The target is IrrE N-terminal-like domain-containing protein, and the binder is a minibinder.
Target sequence: MYFYPDYNEVEYDFTPFDEYLEKIRCENRIIVKHDLFDESDPSVSIPSKRKILINDNYSTSIVSSFEYAHEIGHVLLFSDSQKLYGFSELVTSAEERAAHLWALNAFYQVASQNDYIPNYVYAMTALGLPNSFEAMIRKVWYQYSDPFAIN
Starting binder sequence: MSEDLERALRFIDSILEELADDEEEYRNMRSLAKEVLEELQNLFPPDLNPEVVLEVVKKIVIYSAKEDVDPEEAKKKILEAIRAYIERRKQ

In silico complex, binder last:
Amino acid sequence: MYFYPDYNEVEYDFTPFDEYLEKIRCENRIIVKHDLFDESDPSVSIPSKRKILINDNYSTSIVSSFEYAHEIGHVLLFSDSQKLYGFSELVTSAEERAAHLWALNAFYQVASQNDYIPNYVYAMTALGLPNSFEAMIRKVWYQYSDPFAIN
Amino acid sequence: MSEDLERALRFIDSILEELADDEEEYRNMRSLAKEVLEELQNLFPPDLNPEVVLEVVKKIVIYSAKEDVDPEEAKKKILEAIRAYIERRKQ
Repeated sequence: MYFYPDYNEVEYDFTPFDEYLEKIRCENRIIVKHDLFDESDPSVSIPSKRKILINDNYSTSIVSSFEYAHEIGHVLLFSDSQKLYGFSELVTSAEERAAHLWALNAFYQVASQNDYIPNYVYAMTALGLPNSFEAMIRKVWYQYSDPFAIN
Repeated sequence: MSEDLERALRFIDSILEELADDEEEYRNMRSLAKEVLEELQNLFPPDLNPEVVLEVVKKIVIYSAKEDVDPEEAKKKILEAIRAYIERRKQ
């Protein structure tokens, strides 16, 4: 007897998103350093210095590309801020929410430019987003929705 | 036993290296961070999670920018602020 693997489990290709994020980094002169800290240590952004410190060992369900986009969002949106920002899976402030929305909009825009926008449920799964992100991702998806809601 | 302190210092060290404008500023901030973390380890073991560590860095940035403040006075104020932060987390 021969067993077939489950071909319904298709990994999302983040290459276009990663390439977009690298372009944004270069254009905005953001310096990124990678390191391996403890799995509980979040990635950090320092907007006033235009710097991001990525912990490649950070334990989270959220894909690293989205975490990176979120930190870029902090640098771009709050460049005048003297604050440090640690990545959080929670929406604990307006600034954290804004960075999550920036990352979601960037993902949507890249998907649109590549002629395939996944539905928001699949996108949540592909990005590893907890259910608490549903309102934010729906806001982004509806914001760019085609006006032909009538078939 | 001091593994939590070493982990926290390694994380802080990397952040301070990116924050500091020159080697002297880095060494001053790092020295202050080490003193603060050592005192916190004695007062609140084992509460050196990443959120507390980040709060320590934030306070160091605030108080190290004040040239008129004596380093021992800055350390005292940072410790007082962090103690309050930790107590609020416990509810």
Every structure and every binding result described here is predicted by computer; none of it has been measured in a laboratory.

The first design makes one change to the template, Arg10Leu, in the binder's first helix. The modelled interface deteriorates, by a plain margin. In the template, the binder's Arg10 forms a salt bridge with the target's Asp35, hydrogen-bonds to the backbone of the target's Leu36 and lies against its Phe37. Leu10 keeps only a faint touch on Phe37. A likely reason is that leucine sets an oily, uncharged side chain beside an acidic residue. The template stays as it was.

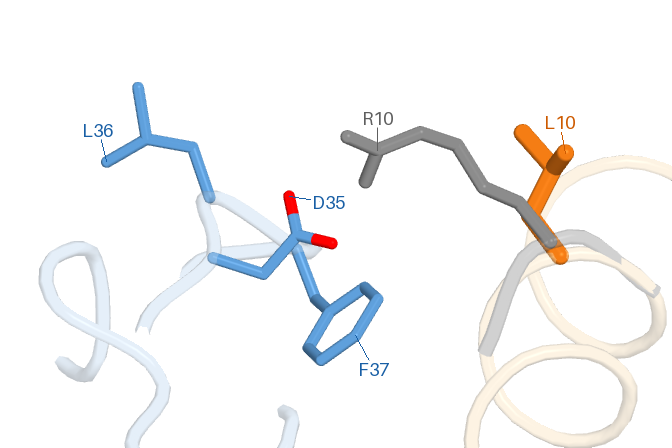
Close-up of Arg10Leu, with the old side chain in gray, the new one in orange and the target's Asp35, Leu36 and Phe37 in blue. Only one of the repeated predictions is pictured each time, with dashes for its possible hydrogen bonds; the text follows the consensus of the predictions, so the two can differ.

The next design pairs two changes, Arg7Phe in the first helix and Leu54Phe in the third. Predicted affinity falls sharply. In the template, the binder's Arg7 makes a salt bridge with the target's Asp41 and rests on Asp38, while Leu54 lightly contacts Pro42, Val44 and Gly86. The model finds no reliable placement for the new pair, so their contacts can't be read. Phenylalanine at position 7 has no charge to offer two acidic residues, which may contribute, but the two changes can't be separated. The template is kept.

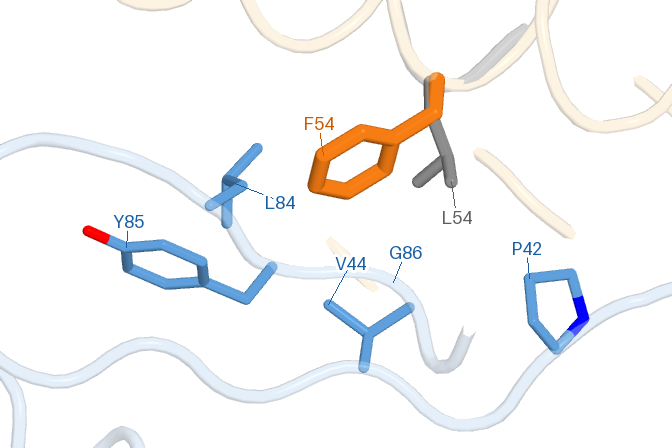
Close-up of Leu54Phe, laid onto the earlier design's pose, near the target's Pro42, Val44, Leu84, Tyr85 and Gly86.

Glu18Asp, again in the first helix, is the only change in the following design. It is predicted to be strongly deleterious. The template's Glu18 forms salt bridges with the target's Lys33 and Lys51, and its own backbone hydrogen-bonds to Lys51. With Asp18 the model no longer commits to a binding pose. Aspartate carries the same charge on a shorter side chain, so it may reach the two lysines less well. The template is unchanged.

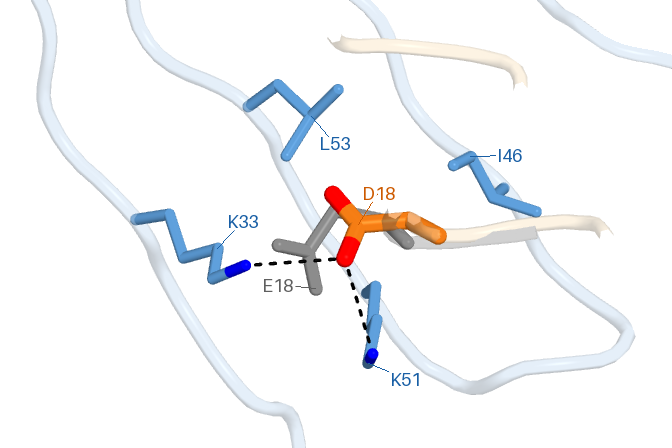
Close-up of Glu18Asp near the target's Lys33, Ile46, Lys51 and Leu53.

Two first-helix changes come together in this design: Arg7Tyr and Leu19Met. It scores far below the template. There, the binder's Arg7 pairs with the target's Asp41 and touches Asp38, and Leu19 sits against the target's Ile46. No dependable pose emerges for Tyr7 and Met19. Tyrosine is polar but lacks arginine's positive charge, a possible reason for the loss near two aspartates, though Leu19Met could equally be responsible. The template carries on without either change.

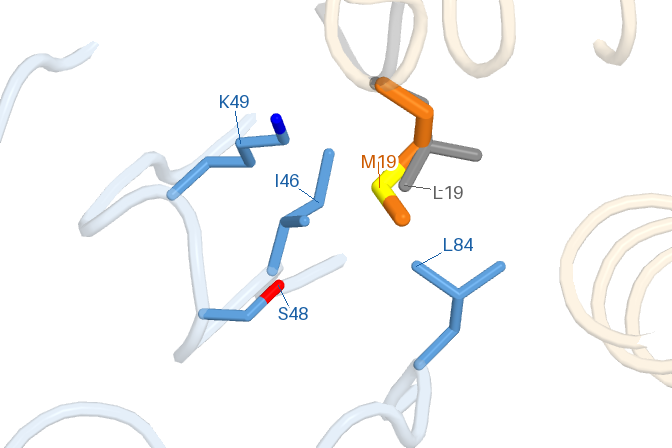
Close-up of Leu19Met near the target's Ile46, Ser48, Lys49 and Leu84.

Position 18 changes once more, now as Glu18Met. The modelled interface improves, and this design becomes the template. Met18 gives up the salt bridges to the target's Lys33 and Lys51 but keeps the backbone hydrogen bond to Lys51, and its side chain now covers Lys51, Ile52 and Leu53. Methionine is long and nonpolar, which probably suits this partly oily strand. Nearby, the binder's Glu17 picks up a salt bridge with Lys33, and Arg7 switches its pairing from Asp41 to Asp38.

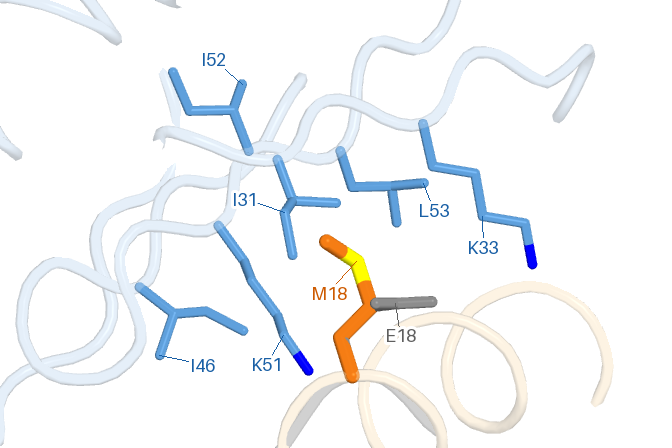
Close-up of Glu18Met near the target's Ile31, Lys33, Ile46, Lys51, Ile52 and Leu53.

From this template, a design combines Arg10Gly in the first helix with Lys58Arg in the third. The pair is predicted to be neutral. Gly10 has no side chain to pair with the target's Asp35 or bond to Leu36, and only grazes Phe37. Arg58, however, hydrogen-bonds to the backbone of the target's Leu84 and lies against that residue, which Lys58 only brushed. The gain at one site may offset the loss at the other, but the pair doesn't reveal each share. The template stays.

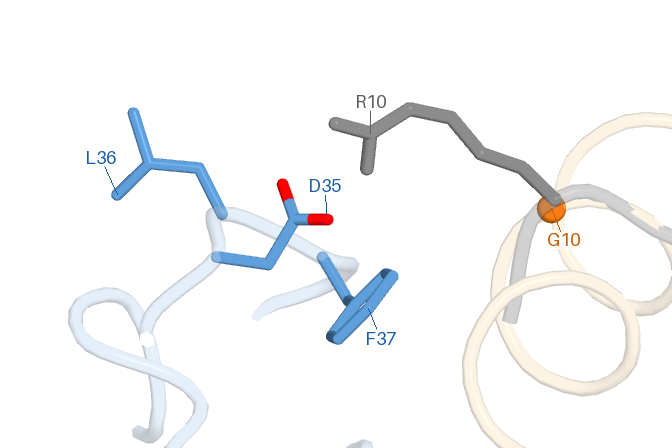
Close-up of Arg10Gly near the target's Asp35, Leu36 and Phe37.

Next come Leu19Ala in the first helix and Val57Ala in the third, made together. Predicted affinity rises, and both changes are carried forward. Ala19 still contacts the target's Ile46, and Ala57 touches Leu84 as lightly as Val57 did. The new contacts appear at unchanged binder residues: Met18 reaches the target's Lys33, Leu54 meets Val44, and Val61 meets Leu84. Two smaller side chains may let their neighbours settle closer to the target, though which change matters more is unknown.

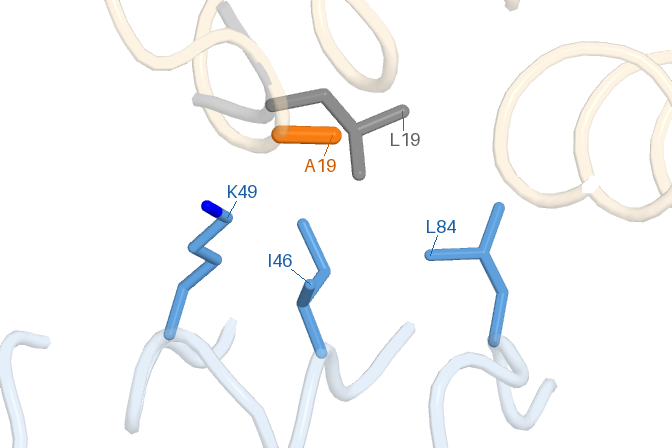
Close-up of Leu19Ala near the target's Ile46, Lys49 and Leu84.

A single change, Phe11His, defines the design after that. It scores level with the template. Phe11, in the first helix, lies against the target's Phe37, Asp41, Pro42 and Val44. His11 holds on to Phe37 and Asp41, loses the packing on Val44, and adds a hydrogen bond to the backbone of Pro42. Both side chains are aromatic, and histidine's polar bond may make up for its smaller oily surface. With no predicted gain, the template keeps Phe11.

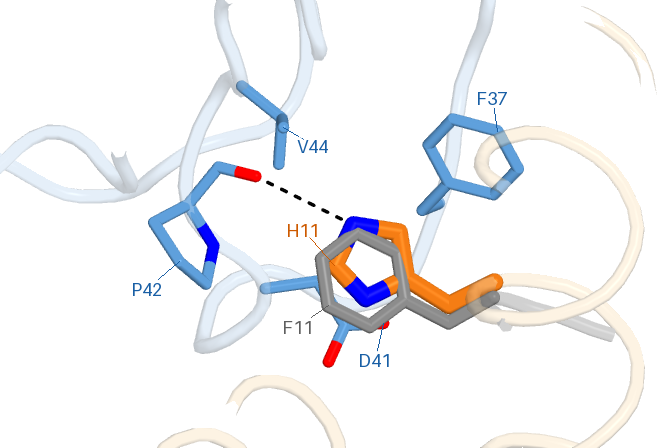
Close-up of Phe11His near the target's Phe37, Asp41, Pro42 and Val44.

Ile15Val is the lone change in the next design, still on the first helix. No real difference is predicted. The binder's residue 15 rests on the target's Val44 before and after. Valine is only slightly smaller than isoleucine and just as nonpolar, which probably explains the even result. The template retains Ile15.

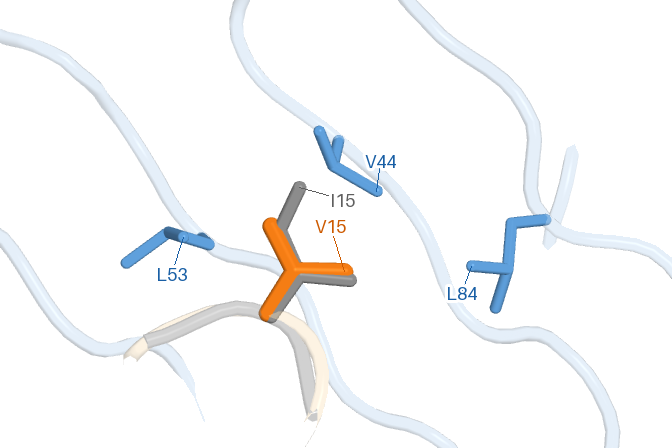
Close-up of Ile15Val near the target's Val44, Leu53 and Leu84.

This design joins Met18Lys, in the first helix, to Asp21Met, in the loop that follows. The modelled interface deteriorates badly. In the template, Met18 covers the target's Lys33, Lys51 and Leu53, and Asp21 forms a salt bridge with Lys49. The changed residues have no trustworthy pose. Together they add a positive charge and remove a negative one beside a lysine-rich surface, so repulsion is a reasonable suspect, with the blame undivided. The template is retained.

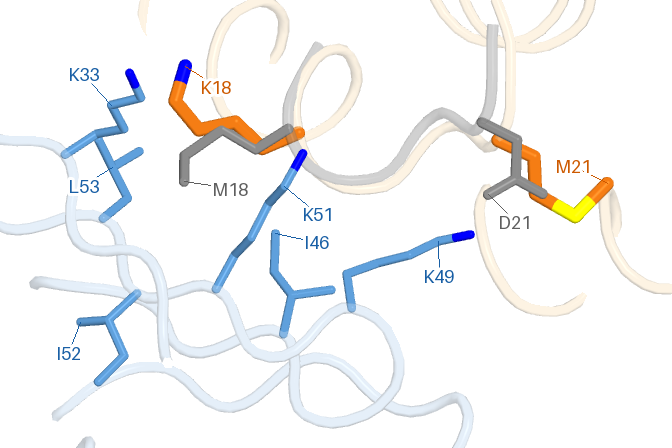
Close-up of Met18Lys and Asp21Met near the target's Lys33, Ile46, Lys49, Lys51, Ile52 and Leu53.

Met18Glu now appears alongside Val61Ile in the third helix. The result is predicted to be about even with the template. Glu18 forms salt bridges with the target's Lys33 and Lys51 and keeps the backbone bond to Lys51, but loses Met18's contact with Leu53. Ile61 stays against Leu84, as Val61 did. Elsewhere, Ala19 lets go of Ile46 and Leu54 of Val44. Charge pairing may roughly balance the lost oily contact. The template keeps Met18 and Val61.

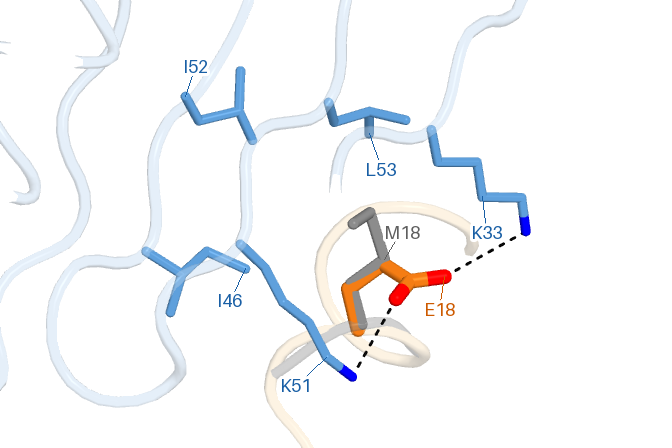
Close-up of Met18Glu near the target's Lys33, Ile46, Lys51, Ile52 and Leu53.

In the following design, Ser14Asp alters the first helix alone. Predicted affinity drops steeply. Ser14 sits against the target's Phe37. Asp14 remains there and even gains a salt bridge with Lys33, yet its negative charge also lies close to the target's Asp35. Repulsion between these like charges probably outweighs the new pairing. The binder's Ala19 also loses its contact with Ile46. Ser14 remains in the template.

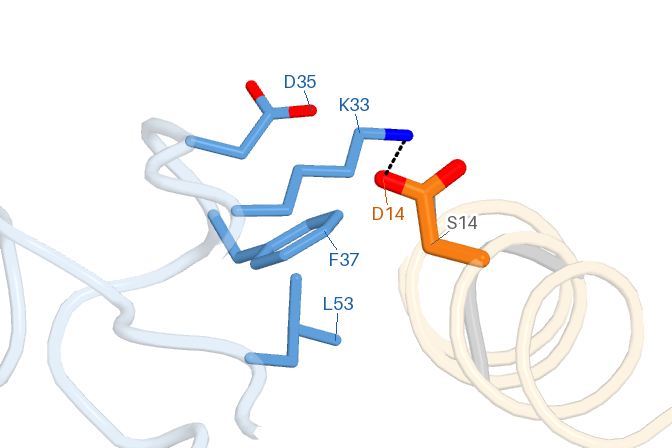
Close-up of Ser14Asp near the target's Lys33, Asp35, Phe37 and Leu53.

Two third-helix changes, Leu54Ile and Lys58Glu, make up this design. It scores above the template and replaces it. Ile54 contacts the target's Pro42, Val44 and Leu84, where Leu54 met only Val44. Glu58 lies against Lys83 and Leu84 and hydrogen-bonds to the backbone of Leu84. The binder's Ile62 gains Gln82, while Val61 loses Leu84. Glutamate's negative charge may suit the neighbourhood of Lys83 better than lysine's positive one, but the improvement belongs to the pair.

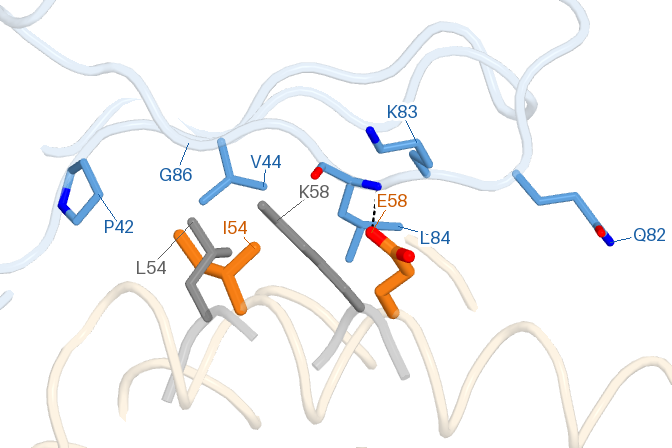
Close-up of Leu54Ile and Lys58Glu near the target's Pro42, Val44, Gln82, Lys83, Leu84 and Gly86.

Arg10Lys and Val61Ile are combined in the next design. They are predicted to be neutral. In the current template, Arg10 only skims the target's Phe37 and Asp38, and Val61 has no steady contact. Lys10 hydrogen-bonds to the backbone of Leu36 and rests on Phe37, and Ile61 reaches Leu84. These extra contacts bring no predicted gain, and the model doesn't show why. The template is unaltered.

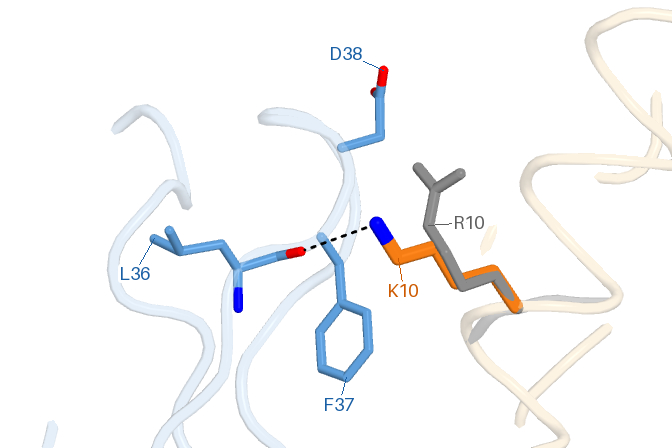
Close-up of Arg10Lys, from the design that also has Val61Ile, near the target's Leu36, Phe37 and Asp38.

Arg10Lys is then made by itself. Once more the design is level with the template. Lys10 shows the same hydrogen bond to the target's Leu36 backbone and the same contact with Phe37. Arginine and lysine are both long and positively charged, which may be why the swap matters so little. Since the pair also came out even, Val61Ile seems to add nothing noticeable here. The template keeps Arg10.

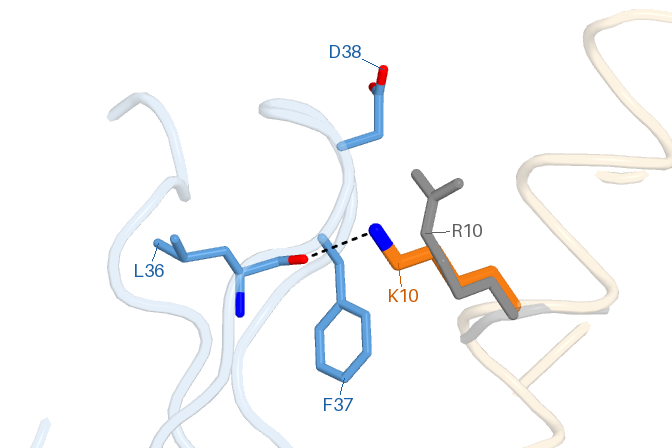
Close-up of Arg10Lys as a single change, near the target's Leu36, Phe37 and Asp38.

The best design overall is therefore the one that introduced Leu54Ile and Lys58Glu, on top of Glu18Met, Leu19Ala and Val57Ala. It is predicted to be a large improvement on the starting binder.
Final binder sequence: MSEDLERALRFIDSILEMAADDEEEYRNMRSLAKEVLEELQNLFPPDLNPEVVIEVAEKIVIYSAKEDVDPEEAKKKILEAIRAYIERRKQ

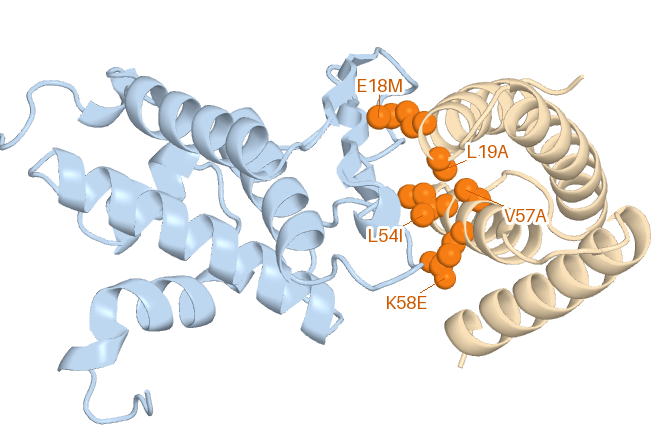
The whole final complex, with the target in pale blue, the binder in pale orange and the side chains that differ from the start as orange spheres.

The predictions favor a binder whose first helix matches charge at its edges and stays oily between them. Arg7 faces the target's Asp38 and Asp41; both aromatic replacements fell sharply, though each came with a second change. Glu17 and Asp21 pair with Lys33 and Lys49. Position 11 wants an aromatic ring, and position 15 a branched, oily side chain. Position 14 should avoid aspartate, because Asp35 is near.

Position 18 favors a long side chain. Methionine improved on the original glutamate, yet glutamate later held level alongside Val61Ile. Aspartate is best avoided, and lysine is suspect, having failed together with Asp21Met. Position 10 accepts lysine, while leucine does worse.

Small alanines at 19 and 57 are favored as a pair. So are isoleucine at 54, against Pro42, Val44 and Leu84, and glutamate at 58, by Lys83 and Leu84. Phenylalanine at 54 and methionine at 19 appeared only in designs that fell sharply with Arg7 also changed, so the case against them remains open.